The target is a SirA family protein from Azospirillum.

Target sequence: MSDHPLDTKGLQCPLPVLRARKAMKAIAVGDTLTVEATDPGSRKDFPAFCDATGNRLLSVEEVGGVLRFVIERLV

Starting nanobody, numbered sequentially along the chain: QVQLQESGGGLVQPGGSLRLSCAASGSISSIFVMGWYRQAPGKQRELVAAISITGNTYYADSVKGRFTISRDNAKNTVYLQMNSLKPEDTAVYYCTADDLAHDYDYWGQGTQVTVSS

In silico complex, binder last:
Amino acid sequence: MSDHPLDTKGLQCPLPVLRARKAMKAIAVGDTLTVEATDPGSRKDFPAFCDATGNRLLSVEEVGGVLRFVIERLV
Amino acid sequence: QVQLQESGGGLVQPGGSLRLSCAASGSISSIFVMGWYRQAPGKQRELVAAISITGNTYYADSVKGRFTISRDNAKNTVYLQMNSLKPEDTAVYYCTADDLAHDYDYWGQGTQVTVSS
């Protein structure tokens, strides 16, 4: 299991989810993707993305206006 | 498979308005993001606007304040309301749908928008 960063700071939703879809394809099942985002719409988009794709949202944090989503690839 | 059918293009004078529609049909359950790209002659294709199923919207800087994307989930249709049209908006406009569960984007055939006097 390894973690893969994805930087989507400054992007308007839904661009971060589109980037995350492509990034998820490039990592192994069981790996995590750590997404940084600044558009507050990401708080709605990423849980919905995980539900739609069958992947697990492990955590959501916000530090200094940056949202950080950790997503485990299950499928 | 997903089929996308665009409509609403045409010829309009500067300052005018058009409303594009794109109806999606077929296996649409995993379509999360829909949007519009455009391509003018001699230019690269650019993303104009996109909308997610959760209602988040993206607009290119060149169209902000003039274009509005909306989605009717019951009809599986997205709309692009284009106001205050300029000659530089002249392009073929393509509807797109992004299948989040698969690495595949669906594209319509395109509809021509021409803004000239």

All structures and binding changes here are a computational model's predictions, and none has been measured.

Q: The first step pairs D98H with A101P in the binder's CDR3. D98 rests against the target's L18 and forms a salt bridge with its R21, while A101 has no steady contact. Should I worry about binding?

A: No, predicted binding improves greatly, and this becomes the running best. H98 keeps L18 without the salt bridge, and P101 meets the target's A52. The binder's F32 gains the target's F49 and A52, and the backbone of binder Y59 hydrogen-bonds to target Q12. Proline may steady the loop, and histidine may suit a leucine neighbor better than an acid does, but this step cannot separate their effects.

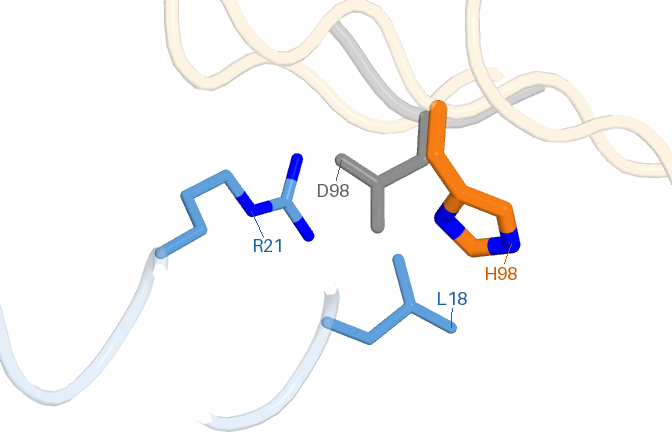
D98H beside the target's L18 and R21, with the old side chain in gray, the new one in orange and target residues in blue. Throughout, dashed lines are the polar contacts of just the one model drawn; a bond that most other predictions lack is treated as absent in the text.

Q: The binder's F32, in CDR1, lies against the target's helical V17, A48, F49 and A52. Its Y58, in CDR2, touches target Q12 and L15 and pairs backbone to backbone with C13. Is F32A with Y58V a good idea or a bad one?

A: A bad one, with a large predicted drop. A32 makes no steady contact. V58 touches the target's Q12, P14 and L15, but the backbone bond to C13 goes, as does binder Y59's bond to Q12. Removing either ring could explain the loss.

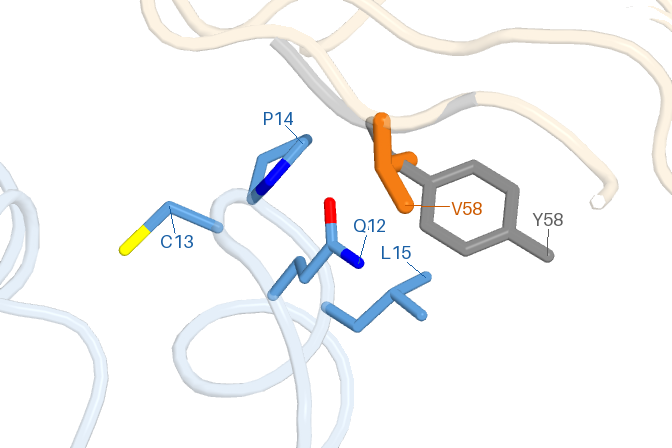
Y58V with the target's Q12, C13, P14 and L15.

Q: The binder's V33, in CDR1, sits against the target's P14 and L18. Does V33Q cost us anything?

A: Yes, the model predicts weaker binding. Q33 keeps P14 but trades L18 for V17. New contacts appear elsewhere, yet the binder's F32 leaves the target's V17, A48 and F49. A longer, polar side chain probably fits this nonpolar spot poorly and displaces its neighbor.

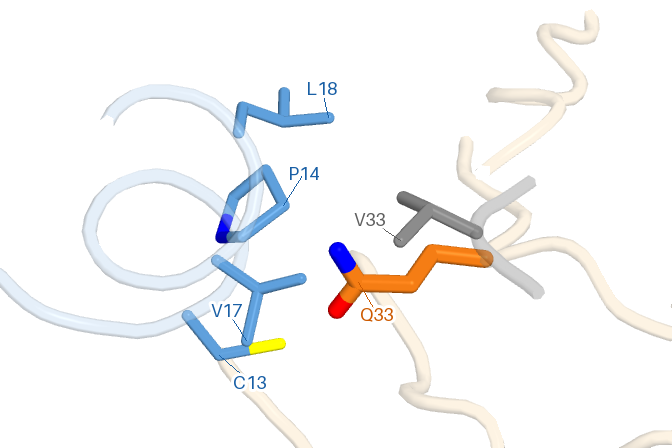
V33Q with the target's C13, P14, V17 and L18.

Q: The binder's P101 touches the target's A52. Might P101E harm binding?

A: Yes, it is predicted to be far worse. E101 makes a backbone hydrogen bond to the target's K25 instead of touching A52. The binder's F32 also loses A52, and its D103 loses a salt bridge to K25. Proline's rigid, nonpolar ring probably holds CDR3 in a shape that glutamate does not.

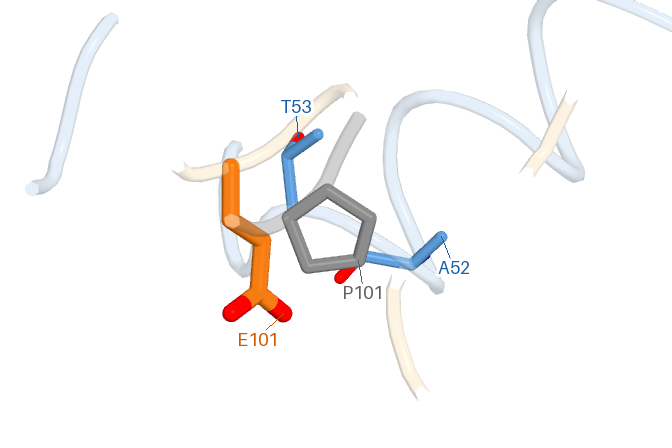
P101E near the target's A52 and T53.

Q: The binder's H98 leans on the target's L18. Good idea or bad idea to try H98E?

A: Bad idea, as computed affinity falls sharply. E98 keeps L18 and adds a salt bridge to the target's R21, but binder F32 loses target A52, binder L100 loses V17, and binder Y59 loses Q12. The binder's D103 and D105 already pair with R21, so another acid may bring little beyond repulsion and the cost of shedding water beside a leucine.

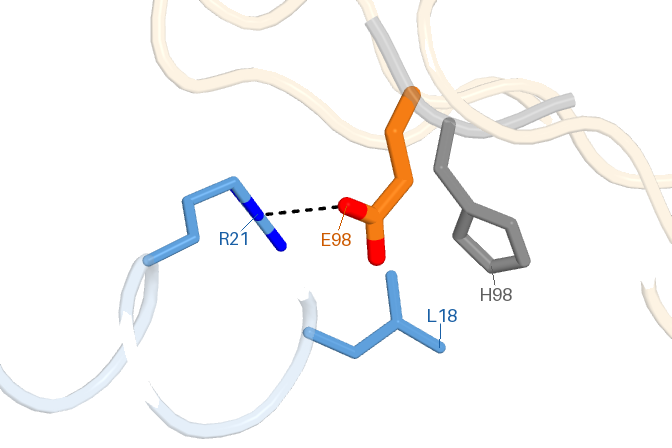
H98E with the target's L18 and R21.

Q: In CDR2, the binder's N56 touches the target's C13, G41 and D45, hydrogen-bonding to D45 and the G41 backbone. Is there a price for N56S?

A: No, predicted binding improves, and N56S joins the running best. S56 keeps the C13 contact and the D45 hydrogen bond while letting go of G41. A small hydroxyl side chain seems to satisfy the target's acid with less crowding.

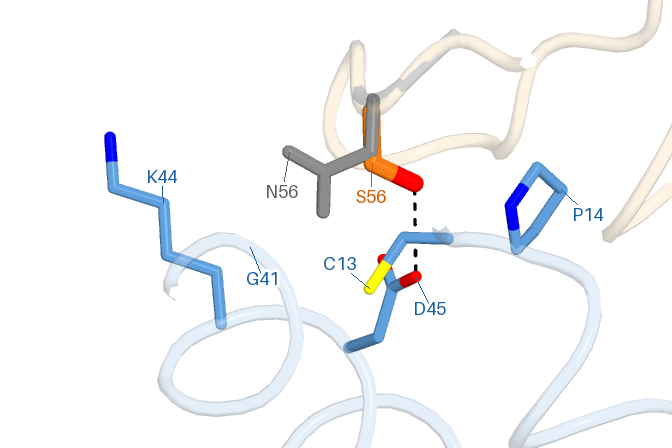
N56S among the target's C13, P14, G41, K44 and D45.

Q: The binder's Y104, in CDR3, only grazes the target's R21. Is Y104A cause for concern?

A: No, it should enhance binding according to the model, and it is carried forward. A104 likewise hardly reaches R21, so the contacts do not explain the gain.

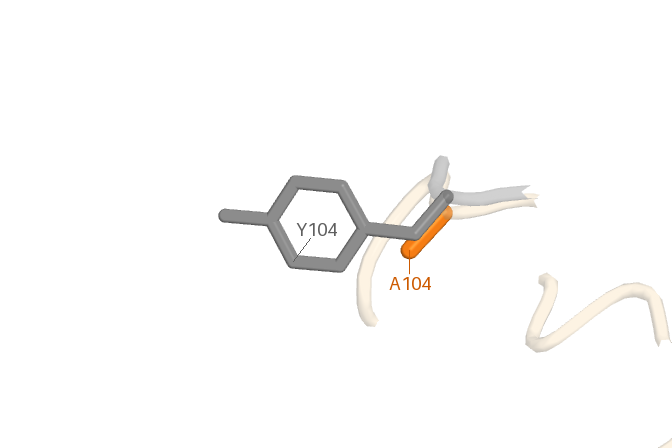
Y104A, with no target residue close enough to be drawn.

Q: H98D restores the binder's original aspartate where histidine now touches the target's L18. Good idea or bad?

A: Bad, with a steep predicted loss. The salt bridge to the target's R21 returns and L18 stays in contact, but the binder's L100 slips off the target's V17. Because P101 remains, this step shows that histidine matters in its own right. Both acids form the salt bridge and both fare poorly, suggesting that negative charge is unwelcome here.

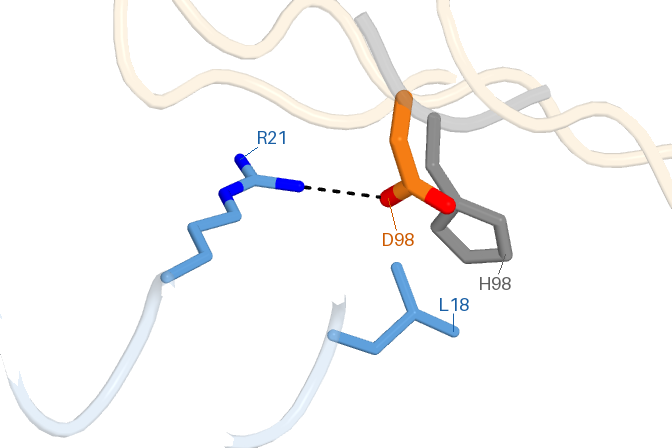
H98D with the target's L18 and R21.

Q: The binder's Y58 lies along the target's Q12 and L15, with a backbone bond to C13. Does Y58H cost any binding?

A: Yes, a great deal in the prediction. H58 retains L15 and the C13 bond but loses Q12, and binder Y59's backbone bond to Q12 disappears too. Tyrosine's larger ring probably helps seat this stretch of CDR2 against the target's loop.

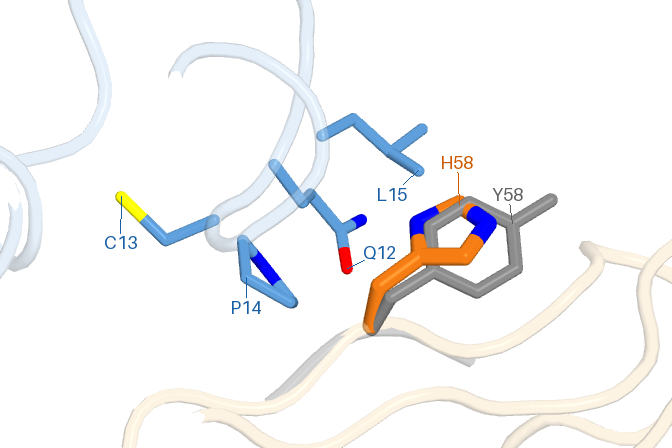
Y58H with the target's Q12, C13, P14 and L15.

Q: The binder's D105, in CDR3, forms a salt bridge with the target's R21. Should D105Y worry me?

A: Yes, binding is predicted to worsen greatly. Y105 just brushes the target's L18, and binder D103 also loses its salt bridge to R21. The binder's L100 and P101 gain backbone bonds to R21 but lose the target's V17 and A52, respectively. D105 likely holds the arginine in a position that suits the whole loop.

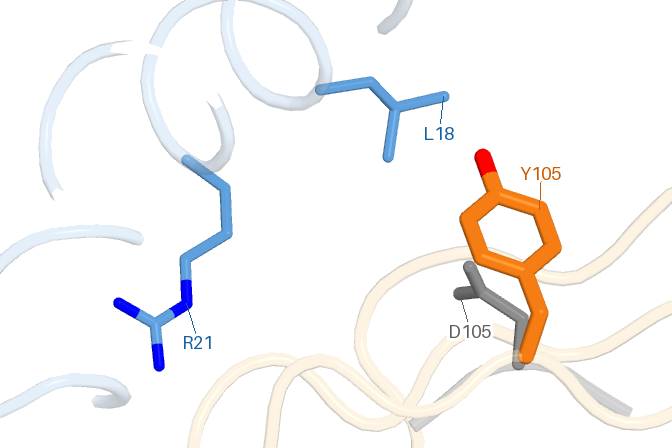
D105Y near the target's L18 and R21.

Q: The binder's F32 spans the target's V17, A48, F49 and A52. Is F32I a good move or a bad one?

A: A bad one, since modelled affinity drops a long way. I32 reaches only A52. Nonpolar character alone appears insufficient, and a broad aromatic ring is probably needed to cover this patch. That also fits the earlier step containing F32A.

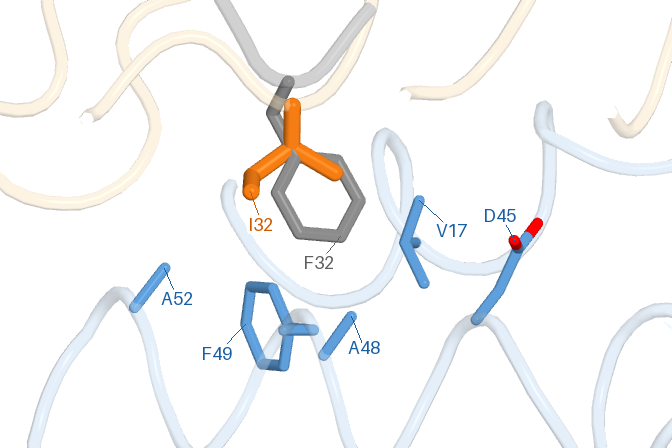
F32I with the target's V17, D45, A48, F49 and A52.

Q: Returning to the binder's V33, which touches the target's P14 and L18, do we lose anything with V33L?

A: Yes, predicted binding is far worse. The model cannot place this binder on the target with confidence, so there are no reliable new contacts to read. Leucine may simply be too long for the space valine fills.

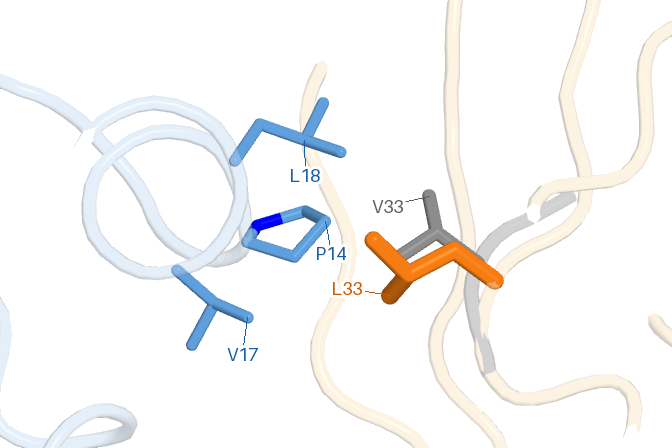
V33L with the target's P14, V17 and L18.

Q: V33T keeps roughly the shape of that binder valine, against the target's P14 and L18, but swaps a methyl for a hydroxyl. Could that damage binding?

A: Yes, the predicted damage is large. T33 touches P14 but not L18. Despite some gains elsewhere, the binder's A50 and S52 come away from P14, and its F32 loses the target's A52. Taken with glutamine and leucine, this suggests the site needs a side chain that is both compact and nonpolar.

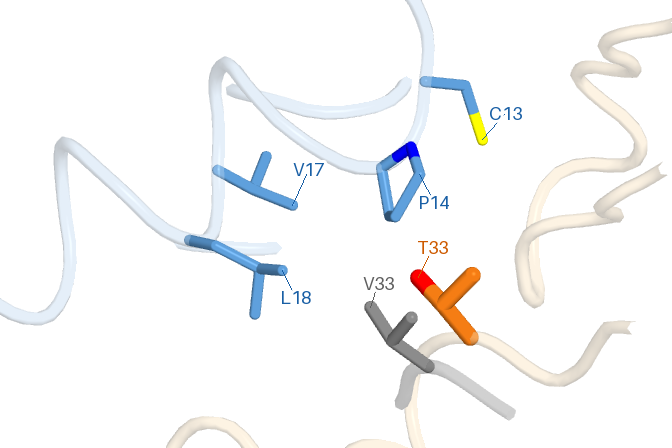
V33T with the target's C13, P14, V17 and L18.

Q: The binder's I51, in CDR2, makes only glancing contact with the target's P14. Is I51V a good idea or a bad idea?

A: Neither, really. Predicted binding holds about steady, and the running best keeps I51. V51 is just as marginal to P14, so the missing carbon probably matters little to the interface.

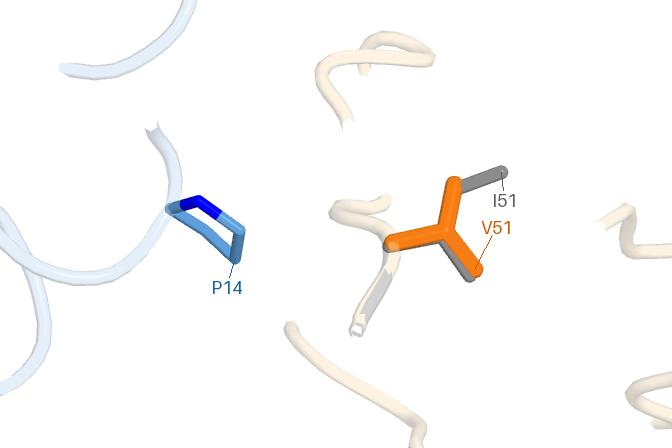
I51V near the target's P14.

Q: The binder's S56 touches the target's C13 and hydrogen-bonds to its D45. Does S56H come at a cost?

A: Yes, a heavy one by the model's estimate. H56 keeps those contacts and adds the target's G41. However, binder S52 loses its hydrogen bond to D45, binder T54 leaves target K44, and binder F32 leaves A52. The ring probably pushes its neighbors out of place, consistent with serine also outperforming the larger asparagine.

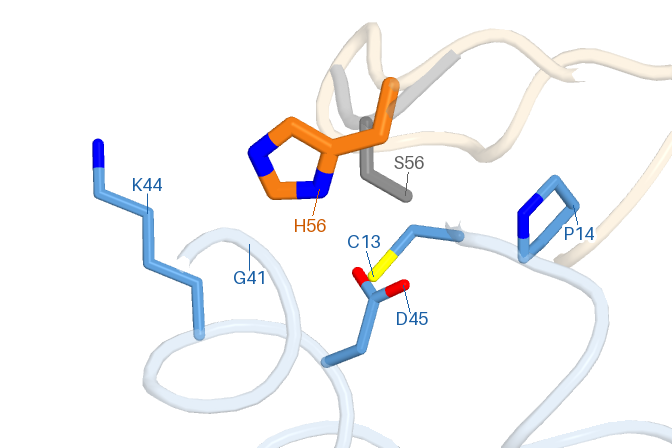
S56H among the target's C13, P14, G41, K44 and D45.

Q: The binder's L100, in CDR3, nestles against the target's V17, R21 and F49. Should I be uneasy about L100Y?

A: Yes, binding is expected to suffer badly. Y100 keeps R21 and F49 but shifts from V17 to L18, and the binder's D103 no longer lies against the target's K25. The longer, hydroxyl-tipped ring probably cannot settle where leucine does.

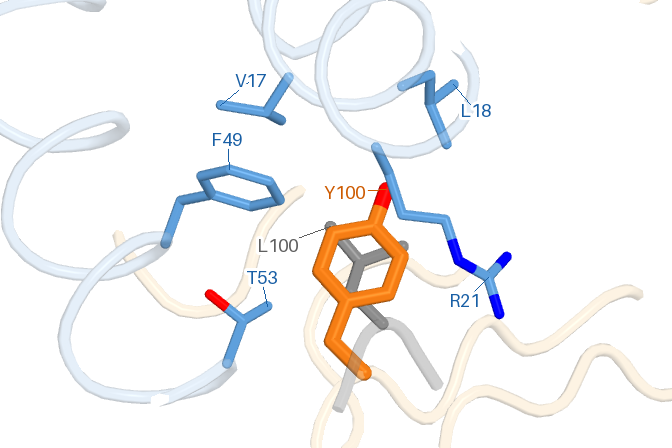
L100Y with the target's V17, L18, R21, F49 and T53.

The best design overall carries N56S, D98H, A101P and Y104A, and is predicted to bind far better than the starting nanobody, with a confidently modelled interface.

Final sequence: QVQLQESGGGLVQPGGSLRLSCAASGSISSIFVMGWYRQAPGKQRELVAAISITGSTYYADSVKGRFTISRDNAKNTVYLQMNSLKPEDTAVYYCTAHDLPHDADYWGQGTQVTVSS

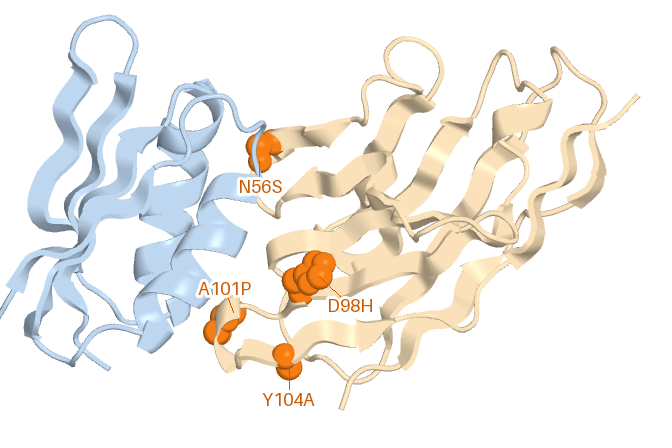
The whole final complex, with the target in pale blue, the binder in pale orange and side chains that differ from the start as orange spheres.

The predictions favor a binder that covers the target's nonpolar surface with closely fitted side chains. That means an aromatic F32 across the target's V17, A48, F49 and A52, a compact V33 against P14 and L18, and L100 and P101 by V17, F49 and A52. Along the target's Q12 to L15 stretch, they favor the binder's Y58 and its accompanying backbone bonds.

The target's D45 is met by small hydroxyl side chains at binder positions 52, 54 and 56. Its R21 pairs with the binder's D103 and D105, and its K25 with D103, while binder position 98 does better with histidine. Binder position 104 does better with alanine than tyrosine, and 51 tolerates valine.

In the binder, the predictions argue against acids at 98 or 101, smaller side chains at 32 or 58, added length or polarity at 33, added bulk at 56 or 100, and replacing the acid at 105. A new salt bridge or hydrogen bond is no sure gain here, especially when it comes with a loss of nonpolar packing.